Recognition of a PadR family regulator by a helical minibinder

The target was a PadR family transcriptional regulator from the Terrabacteria group, possibly a single domain of the full protein.

Target sequence: MLKHGILGLLNYGDMTGYEIRETFQNSLNFFWTAQSSQIYRELRTLEKSGWITMTTIKQKGKPSKNICHLTDSGKTEFLRWLKEENTHIEARFPILMRVFFLENQKPQENIEFFQQLATDCQQIMDSFASANDNINFYEKKYNLSKQSLYWKMTLDFGKRSLQMYIDWANDCAKMLEENK

Starting sequence of the 69-residue binder: MSLKPIIISLIFMGPNSEQGKSFLKSVTESSREDGEDSDEVREVLDSFMERMSPEDAEEMREYLRRRGF

The two are predicted to dock like this:
Amino acid sequence: MLKHGILGLLNYGDMTGYEIRETFQNSLNFFWTAQSSQIYRELRTLEKSGWITMTTIKQKGKPSKNICHLTDSGKTEFLRWLKEENTHIEARFPILMRVFFLENQKPQENIEFFQQLATDCQQIMDSFASANDNINFYEKKYNLSKQSLYWKMTLDFGKRSLQMYIDWANDCAKMLEENK
Amino acid sequence: MSLKPIIISLIFMGPNSEQGKSFLKSVTESSREDGEDSDEVREVLDSFMERMSPEDAEEMREYLRRRGF
Repeated sequence: MLKHGILGLLNYGDMTGYEIRETFQNSLNFFWTAQSSQIYRELRTLEKSGWITMTTIKQKGKPSKNICHLTDSGKTEFLRWLKEENTHIEARFPILMRVFFLENQKPQENIEFFQQLATDCQQIMDSFASANDNINFYEKKYNLSKQSLYWKMTLDFGKRSLQMYIDWANDCAKMLEENK
Repeated sequence: MSLKPIIISLIFMGPNSEQGKSFLKSVTESSREDGEDSDEVREVLDSFMERMSPEDAEEMREYLRRRGF
């Protein structure tokens, strides 16, 4: 959930809306996509729920910035969400919904789709090439082994998922080439 | 600005990417505007720049120097 990801970040410390957006988009976005507008709308919802507070700091010649703070009730909700039973694996795959009906497009267009998908996934995979080394470095330097264990688990899942998409897309393109 | 969110962001960014450089600039701007100059923030910034190419690190050091870092 986007709101619980934001509460989780604020549990580490206060952040401006800009900092939340940048941190989210640089870390959590690989498994939970959110646009900037969704993040800012969610911040207002969290404030209305009493789960965060905002302190507005006016800036000369710049837009005001809002410092977000996790409230006691916001922390309680975050911890409740972590304990919530989630026994079902999500079985929705928008890409498979599209692929199921691709006989309605020309084979060459479908080959190009799969080739582009593999390329895009490889580019994302390459952007994470240093992430394990970065985690290990900061874990040791700042004694973050409690947190970094779980960061490594999510990164590993992401890398495995991207590799699966790369392999699958290349195989699909090959199947289409062979069946014309 | 808290240390852990900075570290979390840096973990996933390549040290020579435009995204990483932009993030470092935003961290320094936020720290300066708050009127606080945390030794921890400086140390994290220095640690990340050590992982950059010499060219990118020099560019970033010049940027930081002009802003009082």

The site on the target was largely helical. It combined an N-terminal stretch from L9 to F30 with a C-terminal stretch from S127 to L155, both mixing aromatic, aliphatic and polar side chains, and it extended to the strands and loop between I57 and K65.

All structures and effects were derived from computed predictions, and none was measured. Each candidate carried mutations in the binder and was compared with the parent sequence, the best design up to that point.

(1) With I8S+D34W+S47Y in place, the binder was predicted to roughly match the parent sequence. The mutations removed a hydrophobic side chain from helix 1 and added aromatic ones to helices 2 and 3. Neither design could be placed reliably on the target, so no contacts could be compared, and the starting design was kept.

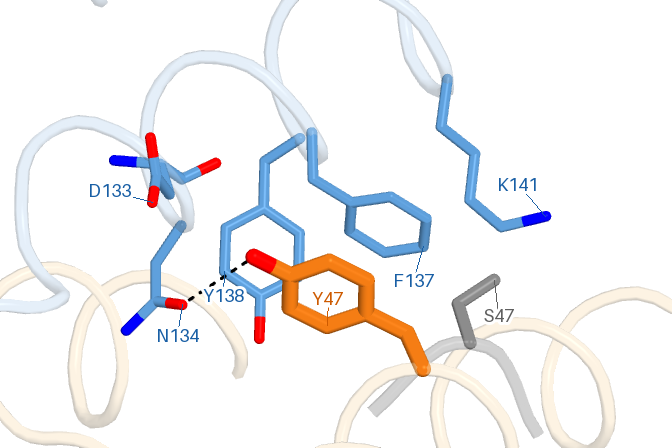
S47Y near target residues N134, F137, Y138 and K141, with the old side chain in gray, the new one in orange and the target's residues in blue. Dashes in these pictures mark polar contacts in a single prediction; some don't hold up in repeat predictions, and the text doesn't count them.

(2) In the Q19L+R51H variant, the predicted interaction with the target was weakened. An amide in helix 2 became hydrophobic, and a long cation in helix 3 became a shorter, mostly neutral ring. The binding mode remained uncertain, leaving the loss unexplained, and both mutations were dropped.

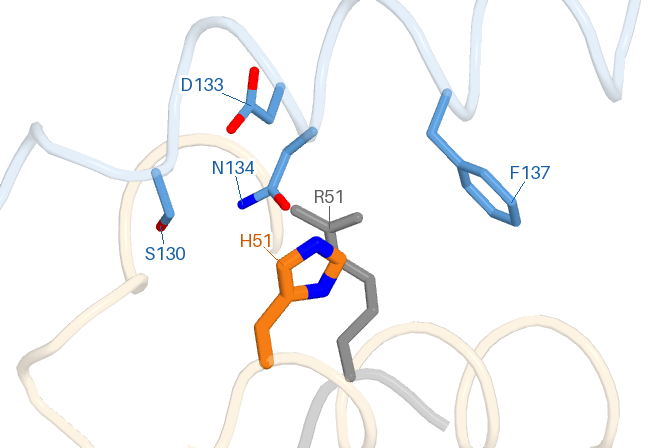
R51H near target residues S130, D133, N134 and F137.

(3) The L3W variant was expected to bind on par with the parent sequence. A larger hydrophobic side chain at the start of helix 1 still left the binder without a well-defined position on the target, and it was not retained.

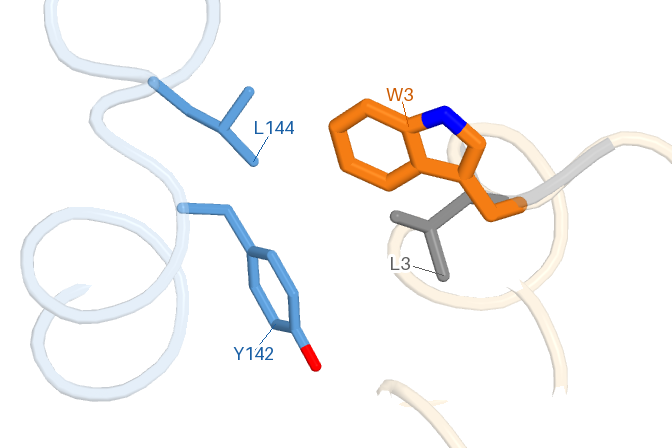
L3W near target residues Y142 and L144.

(4) The P5Q mutation seemed to help predicted binding, and it was carried forward. The binder now took up a defined position, in which Q5 of helix 1 hydrogen-bonded to the backbone of target L9 and G13 and lay against target Y12, G13 and M15. Proline lacks a backbone NH and has no polar side chain, so glutamine may have both regularized the helix and supplied an amide able to reach the target's main chain.

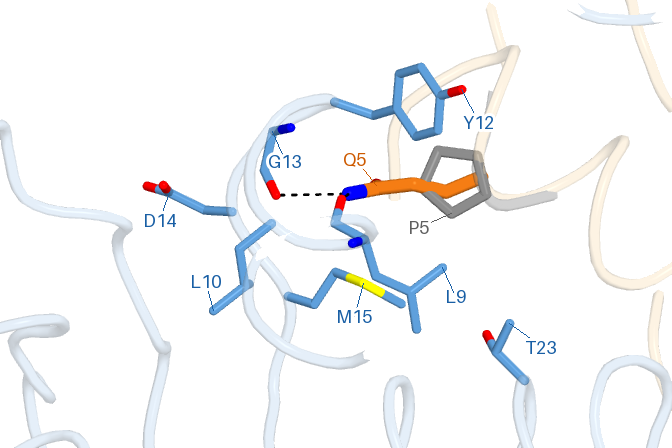
P5Q among target residues L9, Y12, G13 and M15.

(5) Introduced into the parent sequence, K4I+F12M+D34N produced a gain in predicted binding, and all three were retained. In helix 1, I4 kept the contact with target Y12, while target L144 passed to binder I7. The loop residue M12 met the same target residues as phenylalanine had: S27, F30, F128, A131 and L155. In helix 2, N34 gave up a salt bridge to target K65, and hydrogen bonds to target E19 and N26 were lost elsewhere. A better nonpolar fit may have outweighed these polar losses, although no single mutation could be credited.

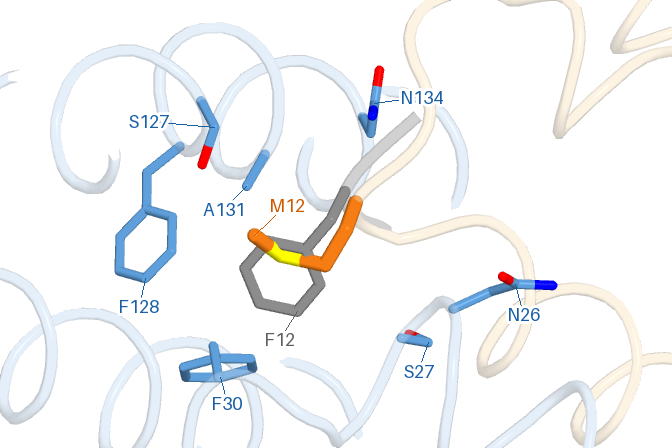
F12M among target residues S27, F30, F128 and A131.

(6) The L3K+R32Q variant was set against the parent sequence, and its computed binding was superior, so it became the new parent. K3 rested on target Y142 as leucine had, while position 32 in helix 2 made no lasting contact in either form. The benefit may have been indirect: binder I4 reached target Q147 and W151, and binder S9 gained a backbone hydrogen bond to target S27, although binder S47 left target K141.

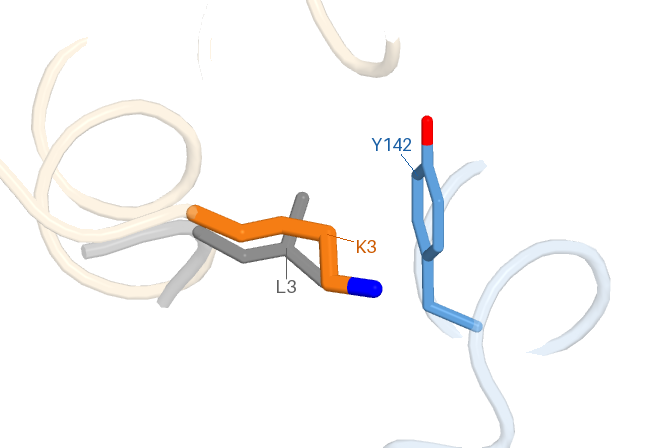
L3K beside target residue Y142.

(7) With G14K+Q19K+K25R in place, the binder was predicted to underperform the parent sequence, which was kept. In the loop, K14 only grazed target S130, where glycine had grazed both S130 and N134. In helix 2, K19 made a new contact with target N26, and position 25 stayed out of the interface. The contacts did not explain the loss, though replacing a flexible glycine may have strained the loop.

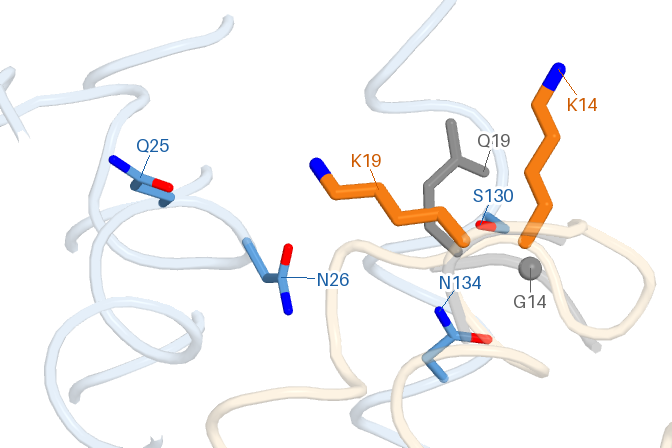
Q19K and G14K near target residues Q25, N26, S130 and N134.

(8) In the M13T+F23K variant, the modelled interaction was weakened, and the pair was discarded. In the loop, T13 kept the backbone hydrogen bond to target N134 but lost methionine's packing against target N26. In helix 2, K23 scarcely reached target E22, against which the phenyl ring had lain. Binder S9 also lost its hydrogen bonds to target T23 and S27, and binder E33 exchanged its salt bridge to target K65 for a backbone hydrogen bond. A positive charge near glutamate apparently did not repay the lost packing.

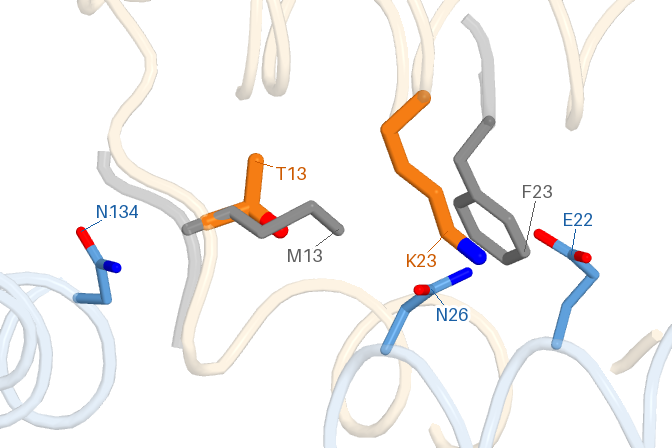
M13T and F23K near target residues E22, N26 and N134.

(9) The Q5M+E43F variant was expected to bind far more weakly than the parent sequence and was rejected. M5 lay against target L9, Y12 and M15 but could not reproduce glutamine's hydrogen bonds to the target backbone, and binder I4, I8 and S9 also lost contacts. In helix 3, F43 kept the backbone hydrogen bond to target Y142 and added packing there. The missing amide at position 5 was therefore the likelier cause, although it was not tested alone.

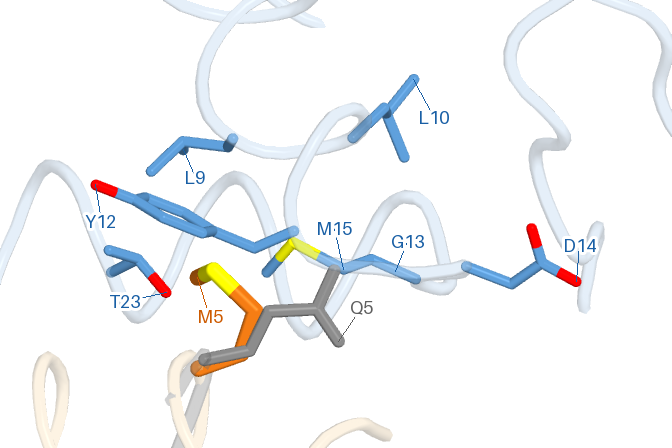
Q5M among target residues L9, Y12, G13 and M15.

(10) The K3I+E33Q+V44E combination seemed to hurt predicted binding severely and was not kept. I3 stayed on target Y142, which position 44 in helix 3 only brushed before and after. In helix 2, Q33 exchanged salt bridges with target K62 and K65 for a hydrogen bond to target Q59, and packing around target Y138 and L144 was rearranged. A neutral amide probably suited the lysines less well, though the new charge at position 44 may also have disturbed the binder's fold.

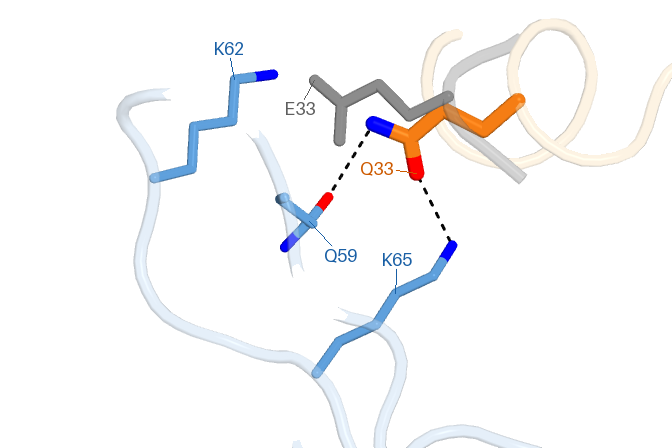
E33Q near target residues Q59, K62 and K65.

(11) Introduced into the parent sequence, S47A produced essentially no net change in predicted binding, and the parent stood. This helix 3 position lost its hydrogen bond to target Y142 but still packed against target F137 and Y142, and now K141 as well. Binder L10 moved off target Y138. The hydroxyl appeared dispensable on this largely aromatic surface.

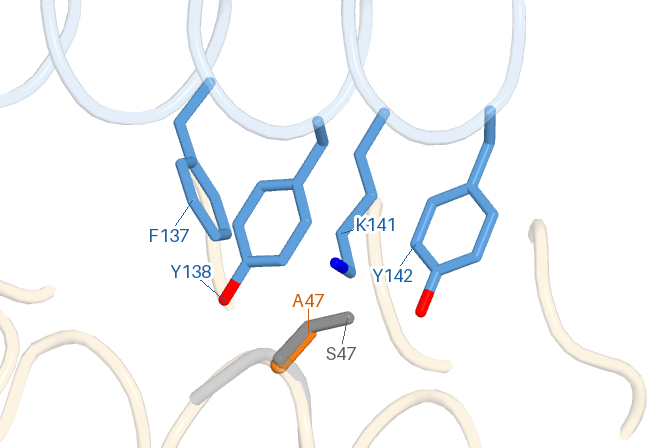
S47A among target residues F137, Y138, K141 and Y142.

(12) The I8A+N34E+E50L variant was set against the parent sequence, and its computed binding was far inferior, so it was dropped. In helix 1, I8 had touched target L9, Y12 and W151 and made a backbone hydrogen bond to target S27, whereas alanine kept only W151. Binder E34 traded a hydrogen bond to target K65 for contact with target I67, and L50 in helix 3 lost the salt bridge to target K141. Both an underfilled hydrophobic patch and the broken ion pair plausibly contributed.

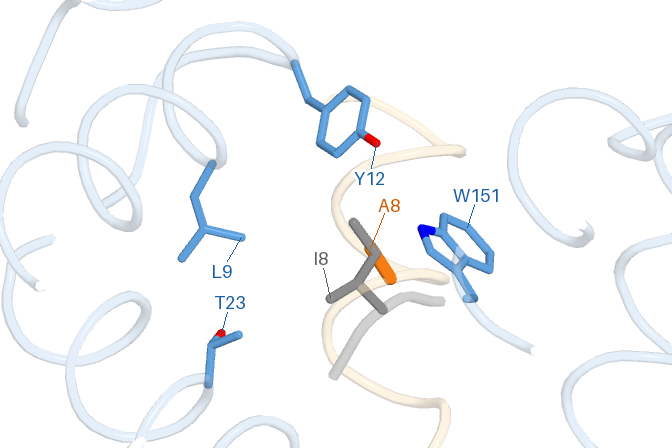
I8A among target residues L9, Y12, T23 and W151.

(13) With Q19K+N34L+S47A in place, the binder was predicted to outperform the parent sequence, and all three were carried forward. L34 settled against I57 and I67 on the target's strands, while binder S30 took over hydrogen bonding to target K65. Binder K19 only skimmed target N26, and binder A47 packed as in candidate 11. Since S47A alone had been neutral, the match of leucine with the two isoleucines was the most plausible source of the gain, though it was not isolated.

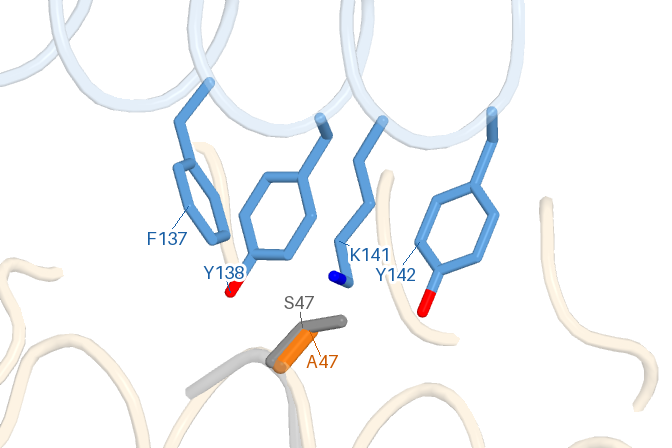
S47A beside target residues F137, Y138, K141 and Y142.

(14) In the I11L+G14K+E43D variant, the predicted interaction was weakened, and the parent sequence was kept. L11 in helix 1 preserved isoleucine's contacts with target N134, I135 and W151, binder K14 again grazed target S130, and binder D43 added a hydrogen bond to target Y142. Elsewhere, binder S9 and L34 lost packing against target T23 and I57, respectively. The local contacts offered no clear explanation, but G14K had also accompanied the loss in candidate 7.

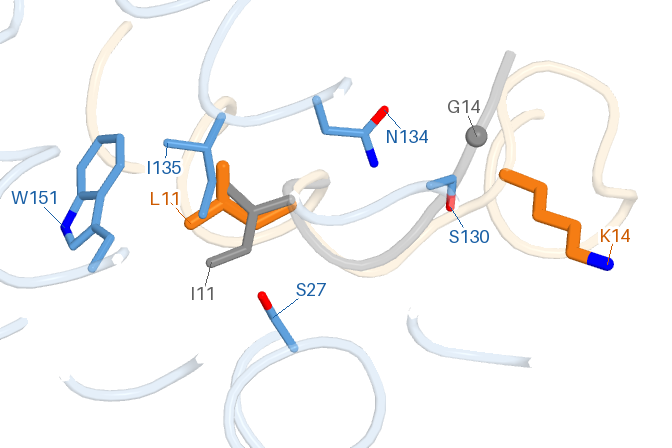
I11L and G14K near target residues S130, N134, I135 and W151.

(15) The I11K+G14K+E50R variant was expected to bind far more weakly than the parent sequence and was rejected. It could no longer be positioned with confidence, so only the former contacts offered clues. Lysine at position 11 would have brought a charge against target I135 and W151, and arginine at position 50 would have faced target K141, turning an ion pair into a likely repulsion.

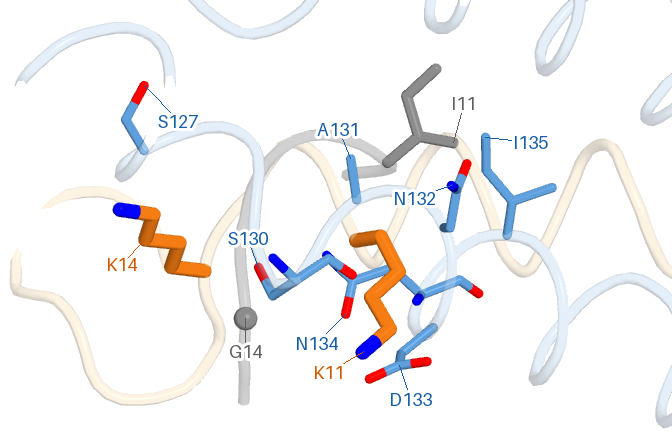
I11K and G14K, laid onto the parent's pose, near target residues S130, A131, N134 and I135.

(16) The M1Y+Q5N+E43Y combination seemed to hurt predicted binding greatly and was discarded. At the binder's N terminus, Y1 left target M15 but gained hydrogen bonds to target E19 and E22, while binder Y43 added contact with target K141. N5 still bonded to the backbone of target L9 but no longer reached G13, and binder I8 and S9 lost hydrogen bonds to target S27 and T23, respectively. Asparagine is one methylene shorter than glutamine, which suggested that reach mattered at position 5 as well as the amide.

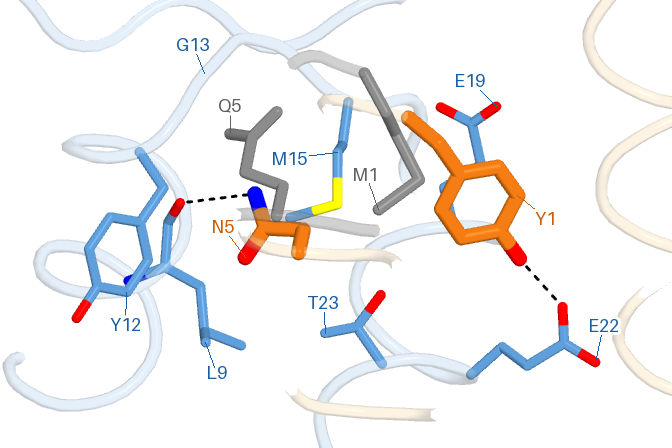
Q5N and M1Y among target residues L9, G13, M15, E19 and E22.

The best design was candidate 13, which differed from the start by L3K+K4I+P5Q+F12M+Q19K+R32Q+D34L+S47A. It was predicted to bind far better than the starting design, through a confidently modelled interface.

Final sequence: MSKIQIIISLIMMGPNSEKGKSFLKSVTESSQELGEDSDEVREVLDAFMERMSPEDAEEMREYLRRRGF

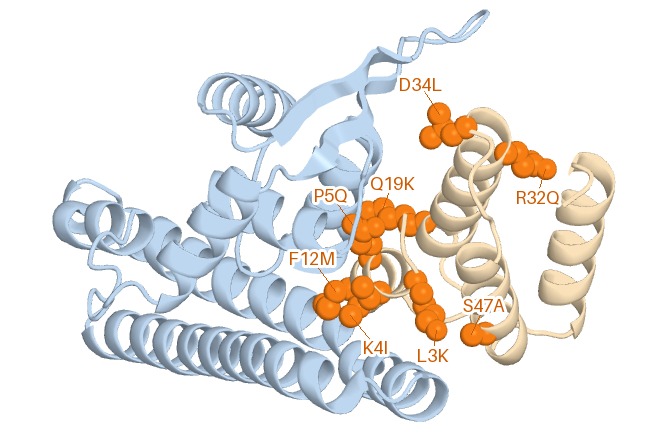
The final complex, with the target in pale blue, the binder in pale orange and the side chains that differ from the start as orange spheres.

The predictions favored a binder anchored by helix 1 and the following loop. Glutamine at position 5, bonded to the backbone of target L9 and G13, was the only gain traced to a single mutation. Around it, isoleucines at 4, 7, 8 and 11 covered the target surface formed by L9, Y12, I135, L144 and W151. Binder S9 bonded to target T23 and S27, binder M12 lay against target F30, F128 and L155, and binder M13 bridged target N26 and N134.

In helix 2, the favored design placed phenylalanine at 23 against target E22, an acid at 33 between target K62 and K65, and leucine at 34 on target I57 and I67. In helix 3, it had a small residue at 47, an acid at 50 facing target K141, and arginine at 51 on target N134 and F137. The predictions disfavored shortening or removing the amide at 5, shrinking 8 or 13, placing lysine at 11, 14 or 23, and removing the acids at 33 and 50, although each of these cautions rested on candidates with several mutations.